# Side-chain edits in a minibinder against the LprI N-terminal domain-containing protein

The starting design was a 66-residue minibinder of three helices, modelled against a lysozyme inhibitor LprI N-terminal domain-containing protein from Alphaproteobacteria.

Target sequence: MALAQPQQVLRDGGESAAMHNAAYDRGLAESYTSPETIGEMLQCSALWQRWSDILGSSQDSAFVANLREELSAARAGIRHRYWQRQARRDMLEDSDLSYFDKMHARAESWADSQAAGYATGADSKN

Starting design: SLSDDEFHAYIFGYLLALAAGGKITAEKLKEFKEKDFPDMPRAREYLDAIIENLEEFEEEDKKRKQ

This is the structural model for those sequences.
């Protein structure tokens, strides 16, 4: 079945990385306020975790190598852990495990939906 | 000038940038939808679903410690 998918389904990893780098720059130009609530922190944490997972499972070494360092798997892991620690710290200070668990589950579900949508687009290009 | 096959990846990259430097909010995504995807109905429908889910998330977040 591999012969039914000629080179047109294989992406130039550098061009794919450039698109992600450009989208990241586009979003940074409009980012002005940090997460303030447990929910917001968990949402950021969950999204970075999914990005790390996407990069860890990628078989396109050119794509991974041409991403901005800020989008690397290492940075994604650092950001995932940072926001998770901040949210956990706030949960302990507020003694509100029930709220934390609820928002954690919702953030995980939301991030899973984003990763699934991304995979739909990646399949059409890979 | 995004193709109809590239918007999922572009939107994900934008979300990561918001997560790195700020909050991910429905209001910001609505602005993004109108500025970046005025003529792309599939991208707009995809963003609408993300925005709806995010609005539900924000509503639950507002109920914290009333």
């Amino acid at each position: 079945m591999a012969l039914a998918q000629p080179q047109q389904v294989l992406r130039d990893g550098g061009e794919s990385a450039a698109m992600h780098n450009a989208a990241y720059d586009r979003g940074l130009a409009e980012s002005y306020t940090s997460p303030e609530t447990i929910g917001e922190m968990l949402q950021c944490s969950a999204l970075w975790q999914r990005w790390s997972d996407i990069l860890g499972s990628s078989q396109d070494s050119a794509f991974v190598a041409n991403l901005r360092e800020e989008l690397s798997a290492a940075r994604a892991g650092i950001r995932h852990r940072y926001w998770q620690r901040q949210a956990r710290r706030d949960m302990l200070e507020d003694s509100d495990l029930s709220y934390f668990d609820k928002m954690h589950a919702r953030a995980e579900s939301w991030a899973d939906s984003q990763a699934a949508g991304y995979a739909t687009g990646a399949d059409s290009k890979n | 000038s995004l193709s109809d096959d590239e918007f999922h990846a572009y939107i994900f990259g934008y979300l990561l940038a918001l997560a790195a430097g700020g909050k991910i909010t429905a209001e910001k995504l609505k602005e993004f939808k109108e500025k970046d995807f005025p003529d792309m109905p599939r991208a707009r429908e995809y963003l609408d679903a993300i925005i709806e889910n995010l609005e539900e998330f924000e509503e639950e977040d507002k109920k914290r410690k009333q």

Binder helix 1 lay across a largely hydrophobic surface, setting F12 and L16 against target L47 and W51. Helix 2 formed salt bridges with target R26 and E30, while helix 3 ran past target Q114 and W110 toward M103 and Y99. All structures and binding effects described here were predicted by computation, and none was measured in a laboratory. Each candidate carried one edit and was compared with the incumbent, the best design up to that point.

## I50Y

The edit I50Y, in helix 3, was predicted to destabilize the complex and was discarded. Isoleucine had rested against target Q114, and tyrosine kept that contact while also reaching target W110. The added contact did not explain the result, although the larger ring may have fitted less comfortably.

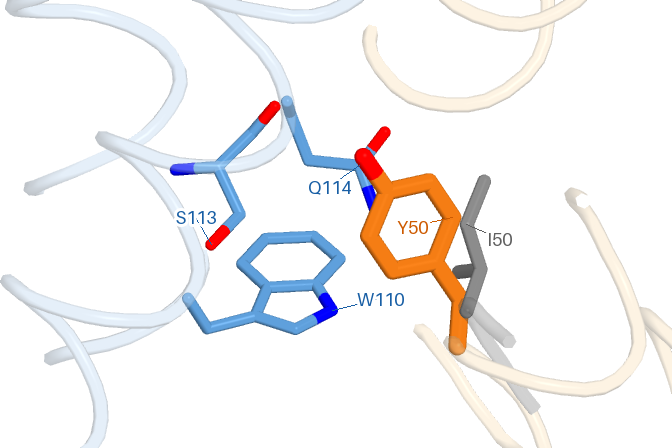
I50Y is shown with the old side chain in gray, the new one in orange, and target W110, S113 and Q114 in blue. Dashes in these pictures mark polar contacts in a single prediction; the text counts only contacts that most of the models share.

## I24Y

Predicted stability also fell with I24Y, in the loop after helix 1, so isoleucine stayed. Tyrosine extended the original contact with target W110 to target Q43 and L47. Other contacts appeared elsewhere, but neighbouring binder K23 lost its salt bridge to target E36, suggesting that accommodating the ring disturbed the loop.

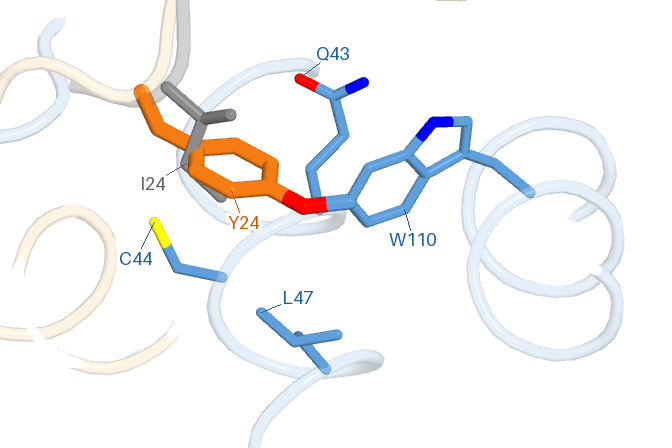
I24Y is shown beside target Q43, C44, L47 and W110.

## F12G

F12G, in helix 1, was predicted to destabilize the complex and was not kept. Phenylalanine had nestled among target L47, W51, I54, Q114 and Y118, whereas glycine made no lasting contact. Lost hydrophobic packing was the likely cause, perhaps compounded by glycine's low helix propensity.

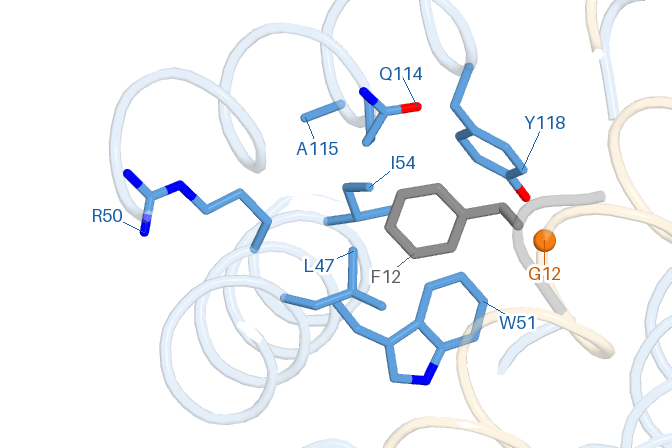
F12G is shown among target L47, W51, I54, Q114 and Y118.

## L54R

With L54R, in helix 3, the predicted stability of the complex was essentially unchanged, and the incumbent stood. Leucine had leaned on target W110, while arginine lay against target Q43 and hydrogen-bonded to it. The polar interaction may have roughly repaid the lost nonpolar one.

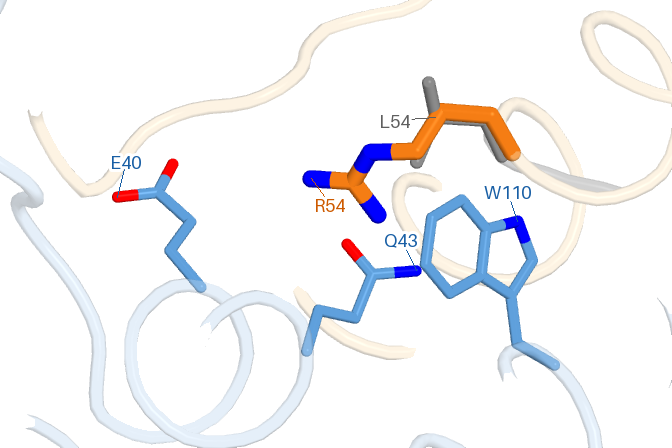
L54R is shown with target E40, Q43 and W110.

## A19L

The helix 1 edit A19L was predicted neither to stabilize nor to destabilize the complex, so alanine remained. Leucine preserved the contact with target C44 and added target L47, but binder A20 lost touch with target W48. The site apparently had room for a larger aliphatic group without rewarding it.

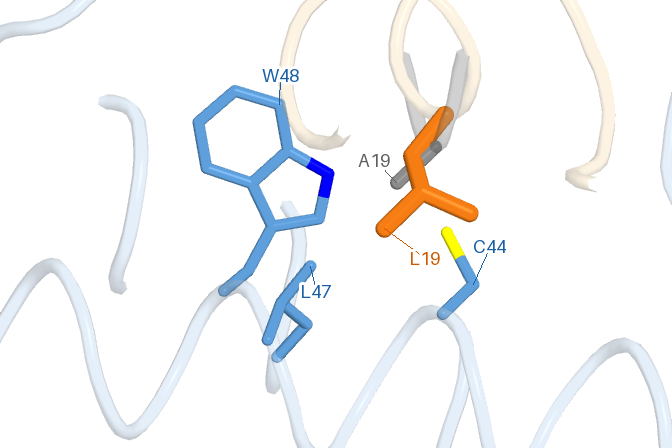
A19L is shown near target C44, L47 and W48.

## Y14F

Y14F, in helix 1, was predicted to stabilize the complex, and this candidate became the incumbent. Both rings lay against target R26 and G27, but removing the hydroxyl replaced a hydrogen bond to target E30 with simple packing. Binder L18 now met target E30 and S31, and binder A19 gained a backbone hydrogen bond to target W48, although binder K23 lost its salt bridge to target E40. A hydrogen bond that competes with water is often worth little, and giving this one up may have let the helix settle better.

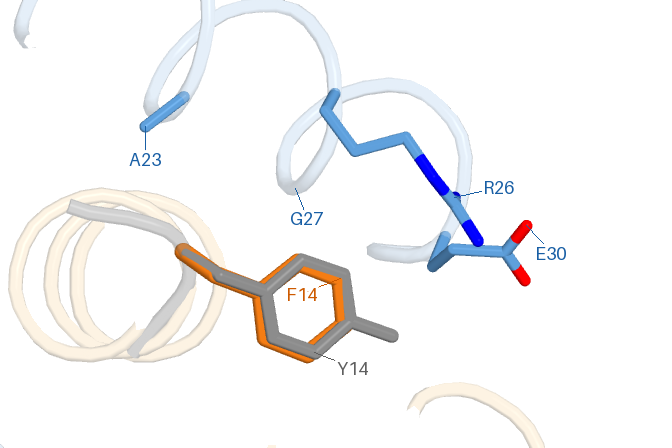
Y14F is shown against target A23, R26, G27 and E30.

## L18H

One turn along the same helix, L18H was predicted to destabilize the complex strongly and was rejected. Histidine left leucine's partners, target E30 and S31, for target Y32. Binder F14 also lost its contact with target E30, and binder A19 its hydrogen bond to target W48, which suggested that the helix had been unseated locally.

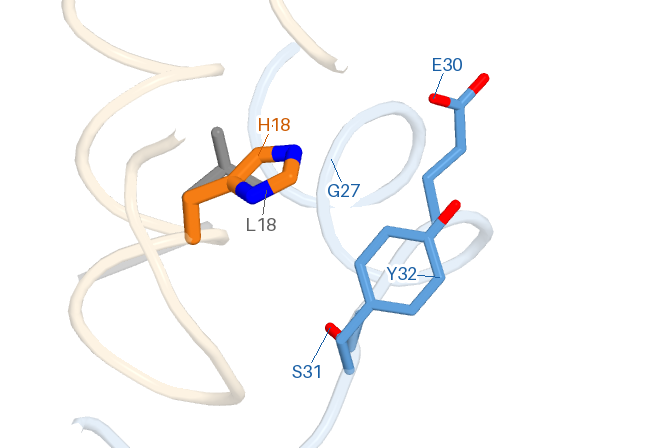
L18H is shown with target G27, E30, S31 and Y32.

## L16A

A large predicted destabilization followed L16A, in helix 1, leaving the incumbent in place. Leucine had reached target Y24, L47, W48 and W51, of which alanine retained only W48. A methyl group probably left this aromatic pocket underfilled, and binder A9, Y10 and F12 lost contacts as well.

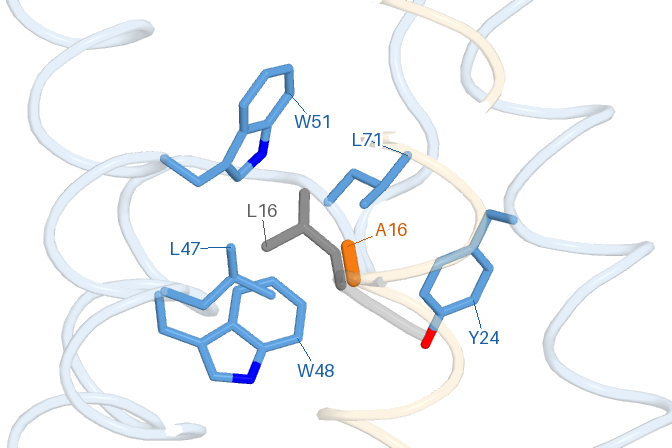
L16A is shown among target Y24, L47, W48, W51 and L71.

## L16G

The candidate carrying L16G was likewise predicted to destabilize the complex severely and was dropped. Where leucine had filled the pocket, glycine only grazed target L47 and W48. Because alanine, a good helix former, had also fared badly, the missing side chain seemed a better explanation than backbone flexibility alone.

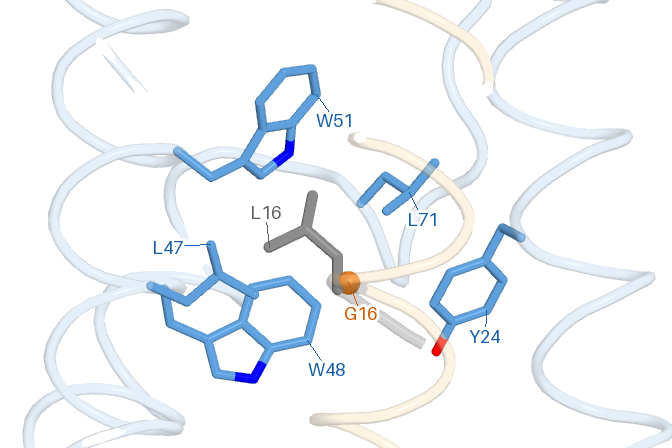
L16G is shown with target Y24, L47, W48, W51 and L71.

## G13V

Introducing G13V into helix 1 was predicted to stabilize the complex, and the edit was carried forward with Y14F. Glycine had scarcely reached target A23 and Y24, whereas valine packed against both and against target H20 and L71. Its compact side chain probably filled a gap at the interface.

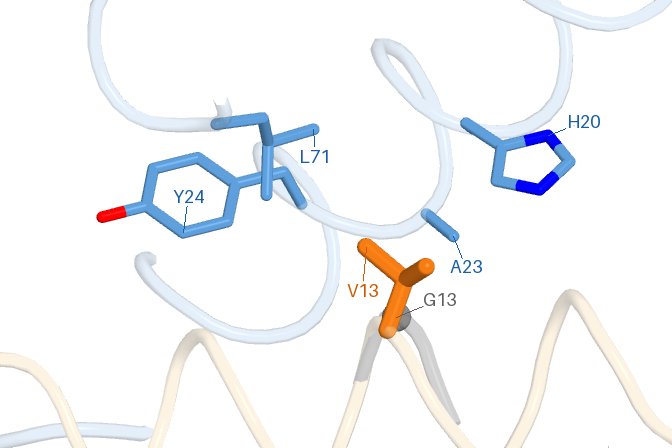
G13V is shown beside target H20, A23, Y24 and L71.

## V13N

V13N made no appreciable difference to predicted stability, so valine was retained. Asparagine kept the contacts with target H20 and A23 but gave up target Y24 and L71. In possible compensation, binder L16 reached target Y24 and binder A17 formed a backbone hydrogen bond to target S31. Modest size may have mattered more here than strict hydrophobicity.

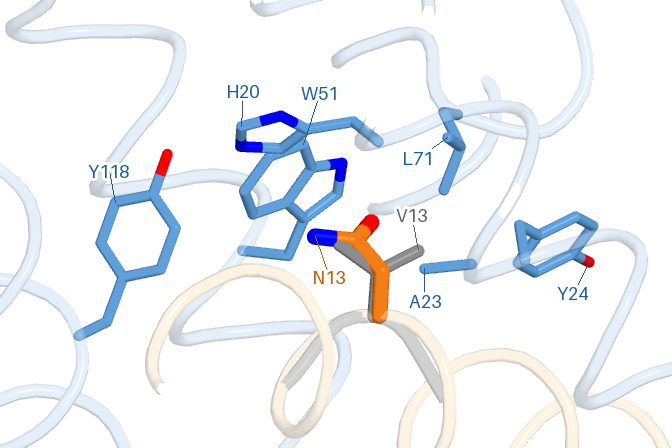
V13N is shown among target H20, A23, Y24 and L71.

## E6Y

Near the binder's N terminus, the loop edit E6Y was predicted to be neutral and was not adopted. Glutamate had only brushed target M19, and tyrosine rested against it more fully. Packing at this peripheral site appeared to contribute little.

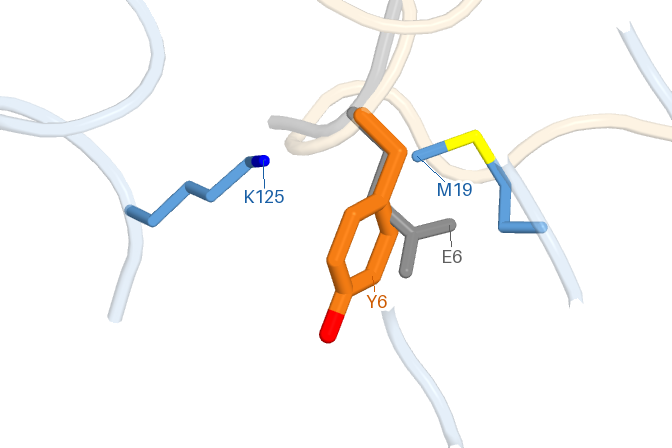
E6Y is shown with target M19 and K125.

## E31Q

The complex was predicted to be about as stable with E31Q, in helix 2, as without it, and the incumbent stood. Glutamate had sat near the like charge of target E30, while glutamine had no steady partner. Any repulsion relieved was probably weak, perhaps because solvent screened it.

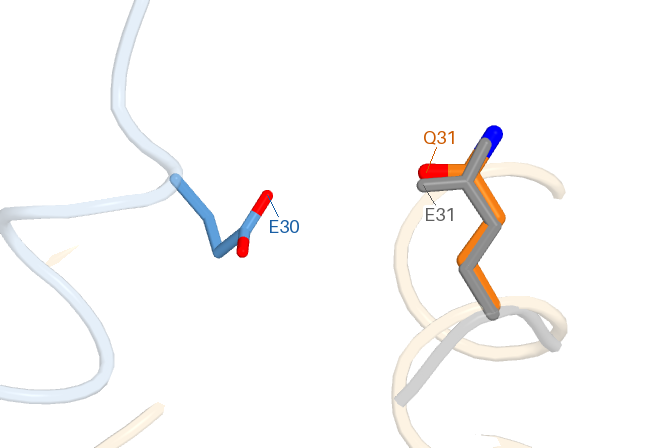
E31Q is shown beside target E30.

## D5E

The conservative edit D5E, in the N-terminal loop, left predicted stability much the same and was not kept. Aspartate had made glancing contact with target G121, S124 and K125, and glutamate did so with target L10 and G121. Neither acid seemed engaged enough for its length to matter.

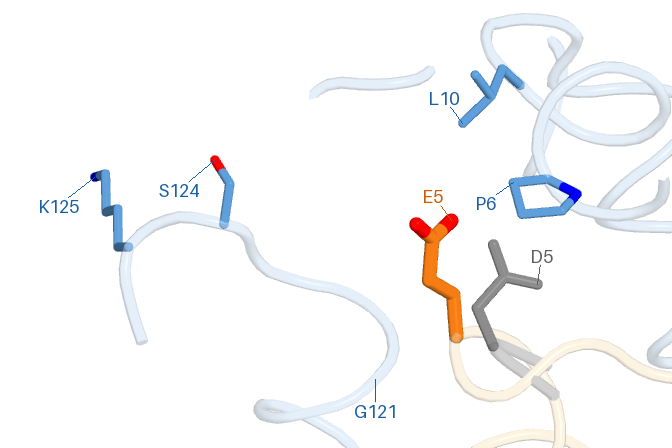
D5E is shown near target L10, G121, S124 and K125.

## A19H

A19H, in helix 1, was predicted to destabilize the complex greatly and was discarded. Alanine had touched target C44 and made backbone hydrogen bonds to target W48 and W83. Histidine met target Q43 and C44 but lacked those bonds, and binder L15 and L54 lost their hold on target Q114 and W110, respectively. Since leucine had been tolerated in an earlier background, the rigid, polar ring was a likelier cause than size alone.

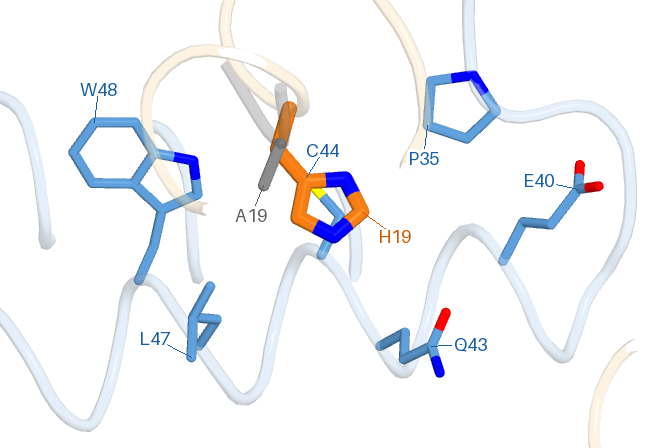
A19H is shown among target E40, Q43, C44, L47 and W48.

## F12W

Enlarging a helix 1 aromatic residue through F12W had no clear effect on predicted stability, and phenylalanine stayed. Tryptophan kept all the earlier partners and added target R50 and A115. Taken with the glycine result, this suggested that the pocket needed filling and that phenylalanine already sufficed.

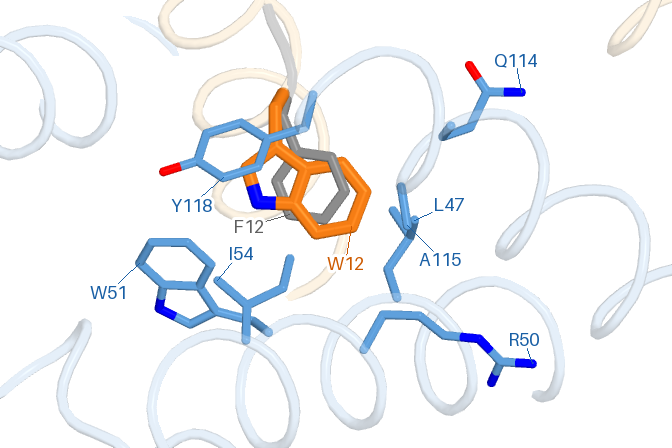
F12W is shown with target L47, R50, W51, I54, Q114, A115 and Y118.

## L16G revisited

Applied to the incumbent that now contained V13, L16G was again predicted to destabilize the complex sharply and was rejected. Packing against target L47, W48 and W51 vanished, and the binder shifted to a pose in which glycine merely skimmed target A23 and G27. The nearby valine apparently could not replace leucine as an anchor.

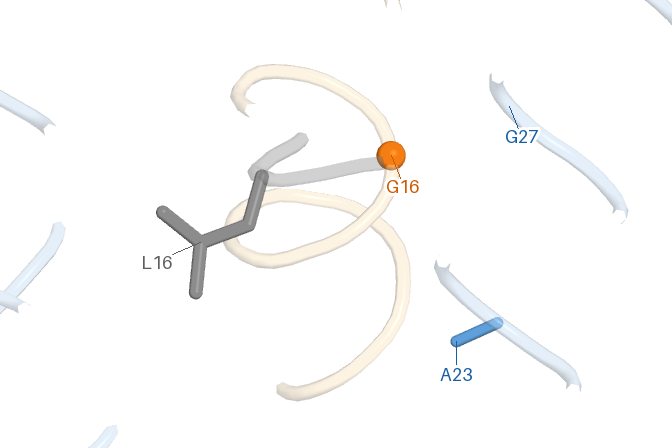
L16G is shown near target A23 and G27, with the old binder laid onto the new pose.

## V13H

For V13H, in helix 1, the prediction was a destabilized complex, so valine remained. Histidine retained target H20, A23 and L71, lost target Y24, and extended to target W51 and Y118. As polar asparagine had been tolerated, the ring was plausibly too bulky for this gap despite its wider reach.

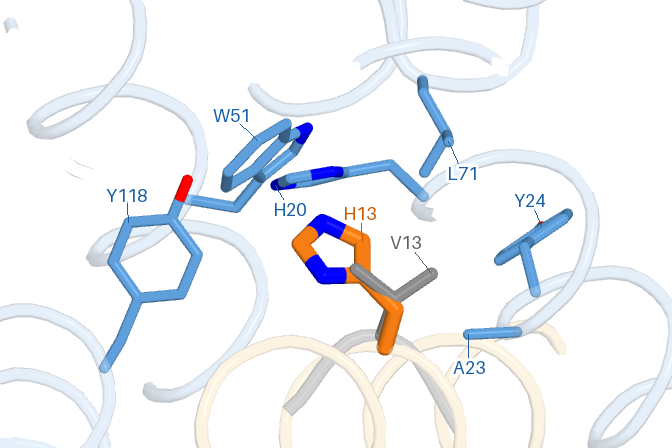
V13H is shown among target H20, A23, Y24, W51, L71 and Y118.

## L18Q

Predicted stability held steady with L18Q, in helix 1, and the incumbent was kept. Glutamine traded leucine's packing against target E30 and S31 for a hydrogen bond to the backbone of target G27. Polarity therefore seemed acceptable here, and histidine's earlier penalty more probably arose from its shape.

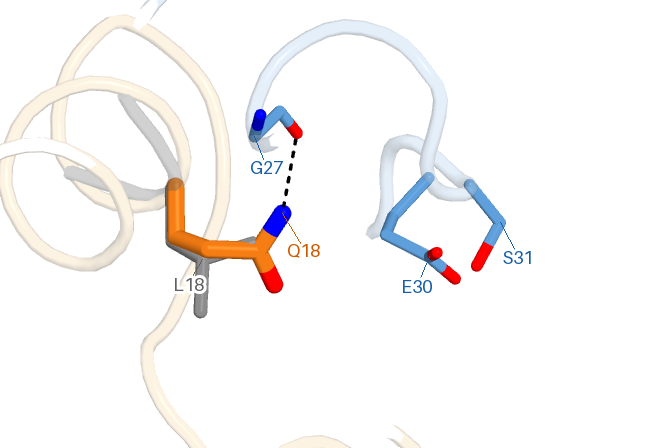
L18Q is shown beside target G27, E30 and S31.

## The design carrying G13V and Y14F

The best design overall combined G13V and Y14F. It was predicted to form a much more stable complex than the starting design, and its interface was modelled with confidence.

Final design: SLSDDEFHAYIFVFLLALAAGGKITAEKLKEFKEKDFPDMPRAREYLDAIIENLEEFEEEDKKRKQ

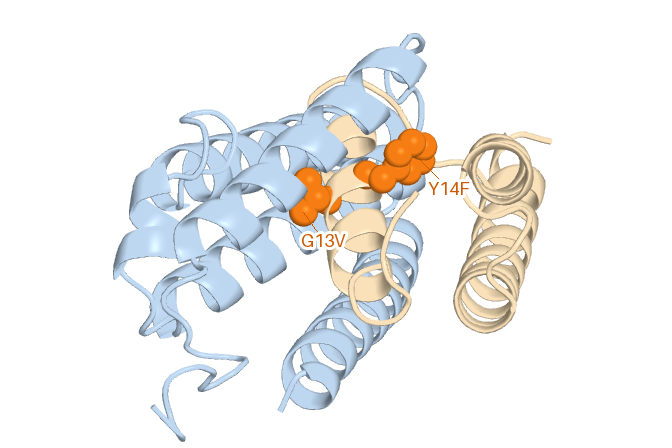
The whole final complex is shown with the target in pale blue, the binder in pale orange, and the side chains changed by G13V and Y14F as orange spheres.

## What the predictions favored

Among the positions tested, helix 1 carried the interface. The predictions favored a substantial hydrophobic side chain at binder position 16, where leucine met target L47, W48 and W51, and an aromatic ring at position 12, where phenylalanine and tryptophan served about equally. Binder position 13 was best with a compact residue, valine or asparagine, against target H20 and A23. At binder position 14, phenylalanine was preferred to tyrosine beside target R26 and E30. Binder position 18 accepted leucine or glutamine, and position 19 alanine or leucine.

Around this core, binder K23 paired with target E36 and E40, binder D36 with target R26, and binder F57 packed against target M103 and its neighbours, although no edit tested these residues. The edits at binder positions 5, 6, 31 and 54 made little predicted difference.

The predictions argued most strongly against truncating binder L16 or placing histidine at position 18 or 19. They also disfavored glycine at position 12, glycine or histidine at 13, and tyrosine in place of isoleucine at 24 or 50. Touching more target residues was no guarantee of improvement: the favored binder kept its hydrophobic anchors and filled the gap beside them with a side chain of modest size.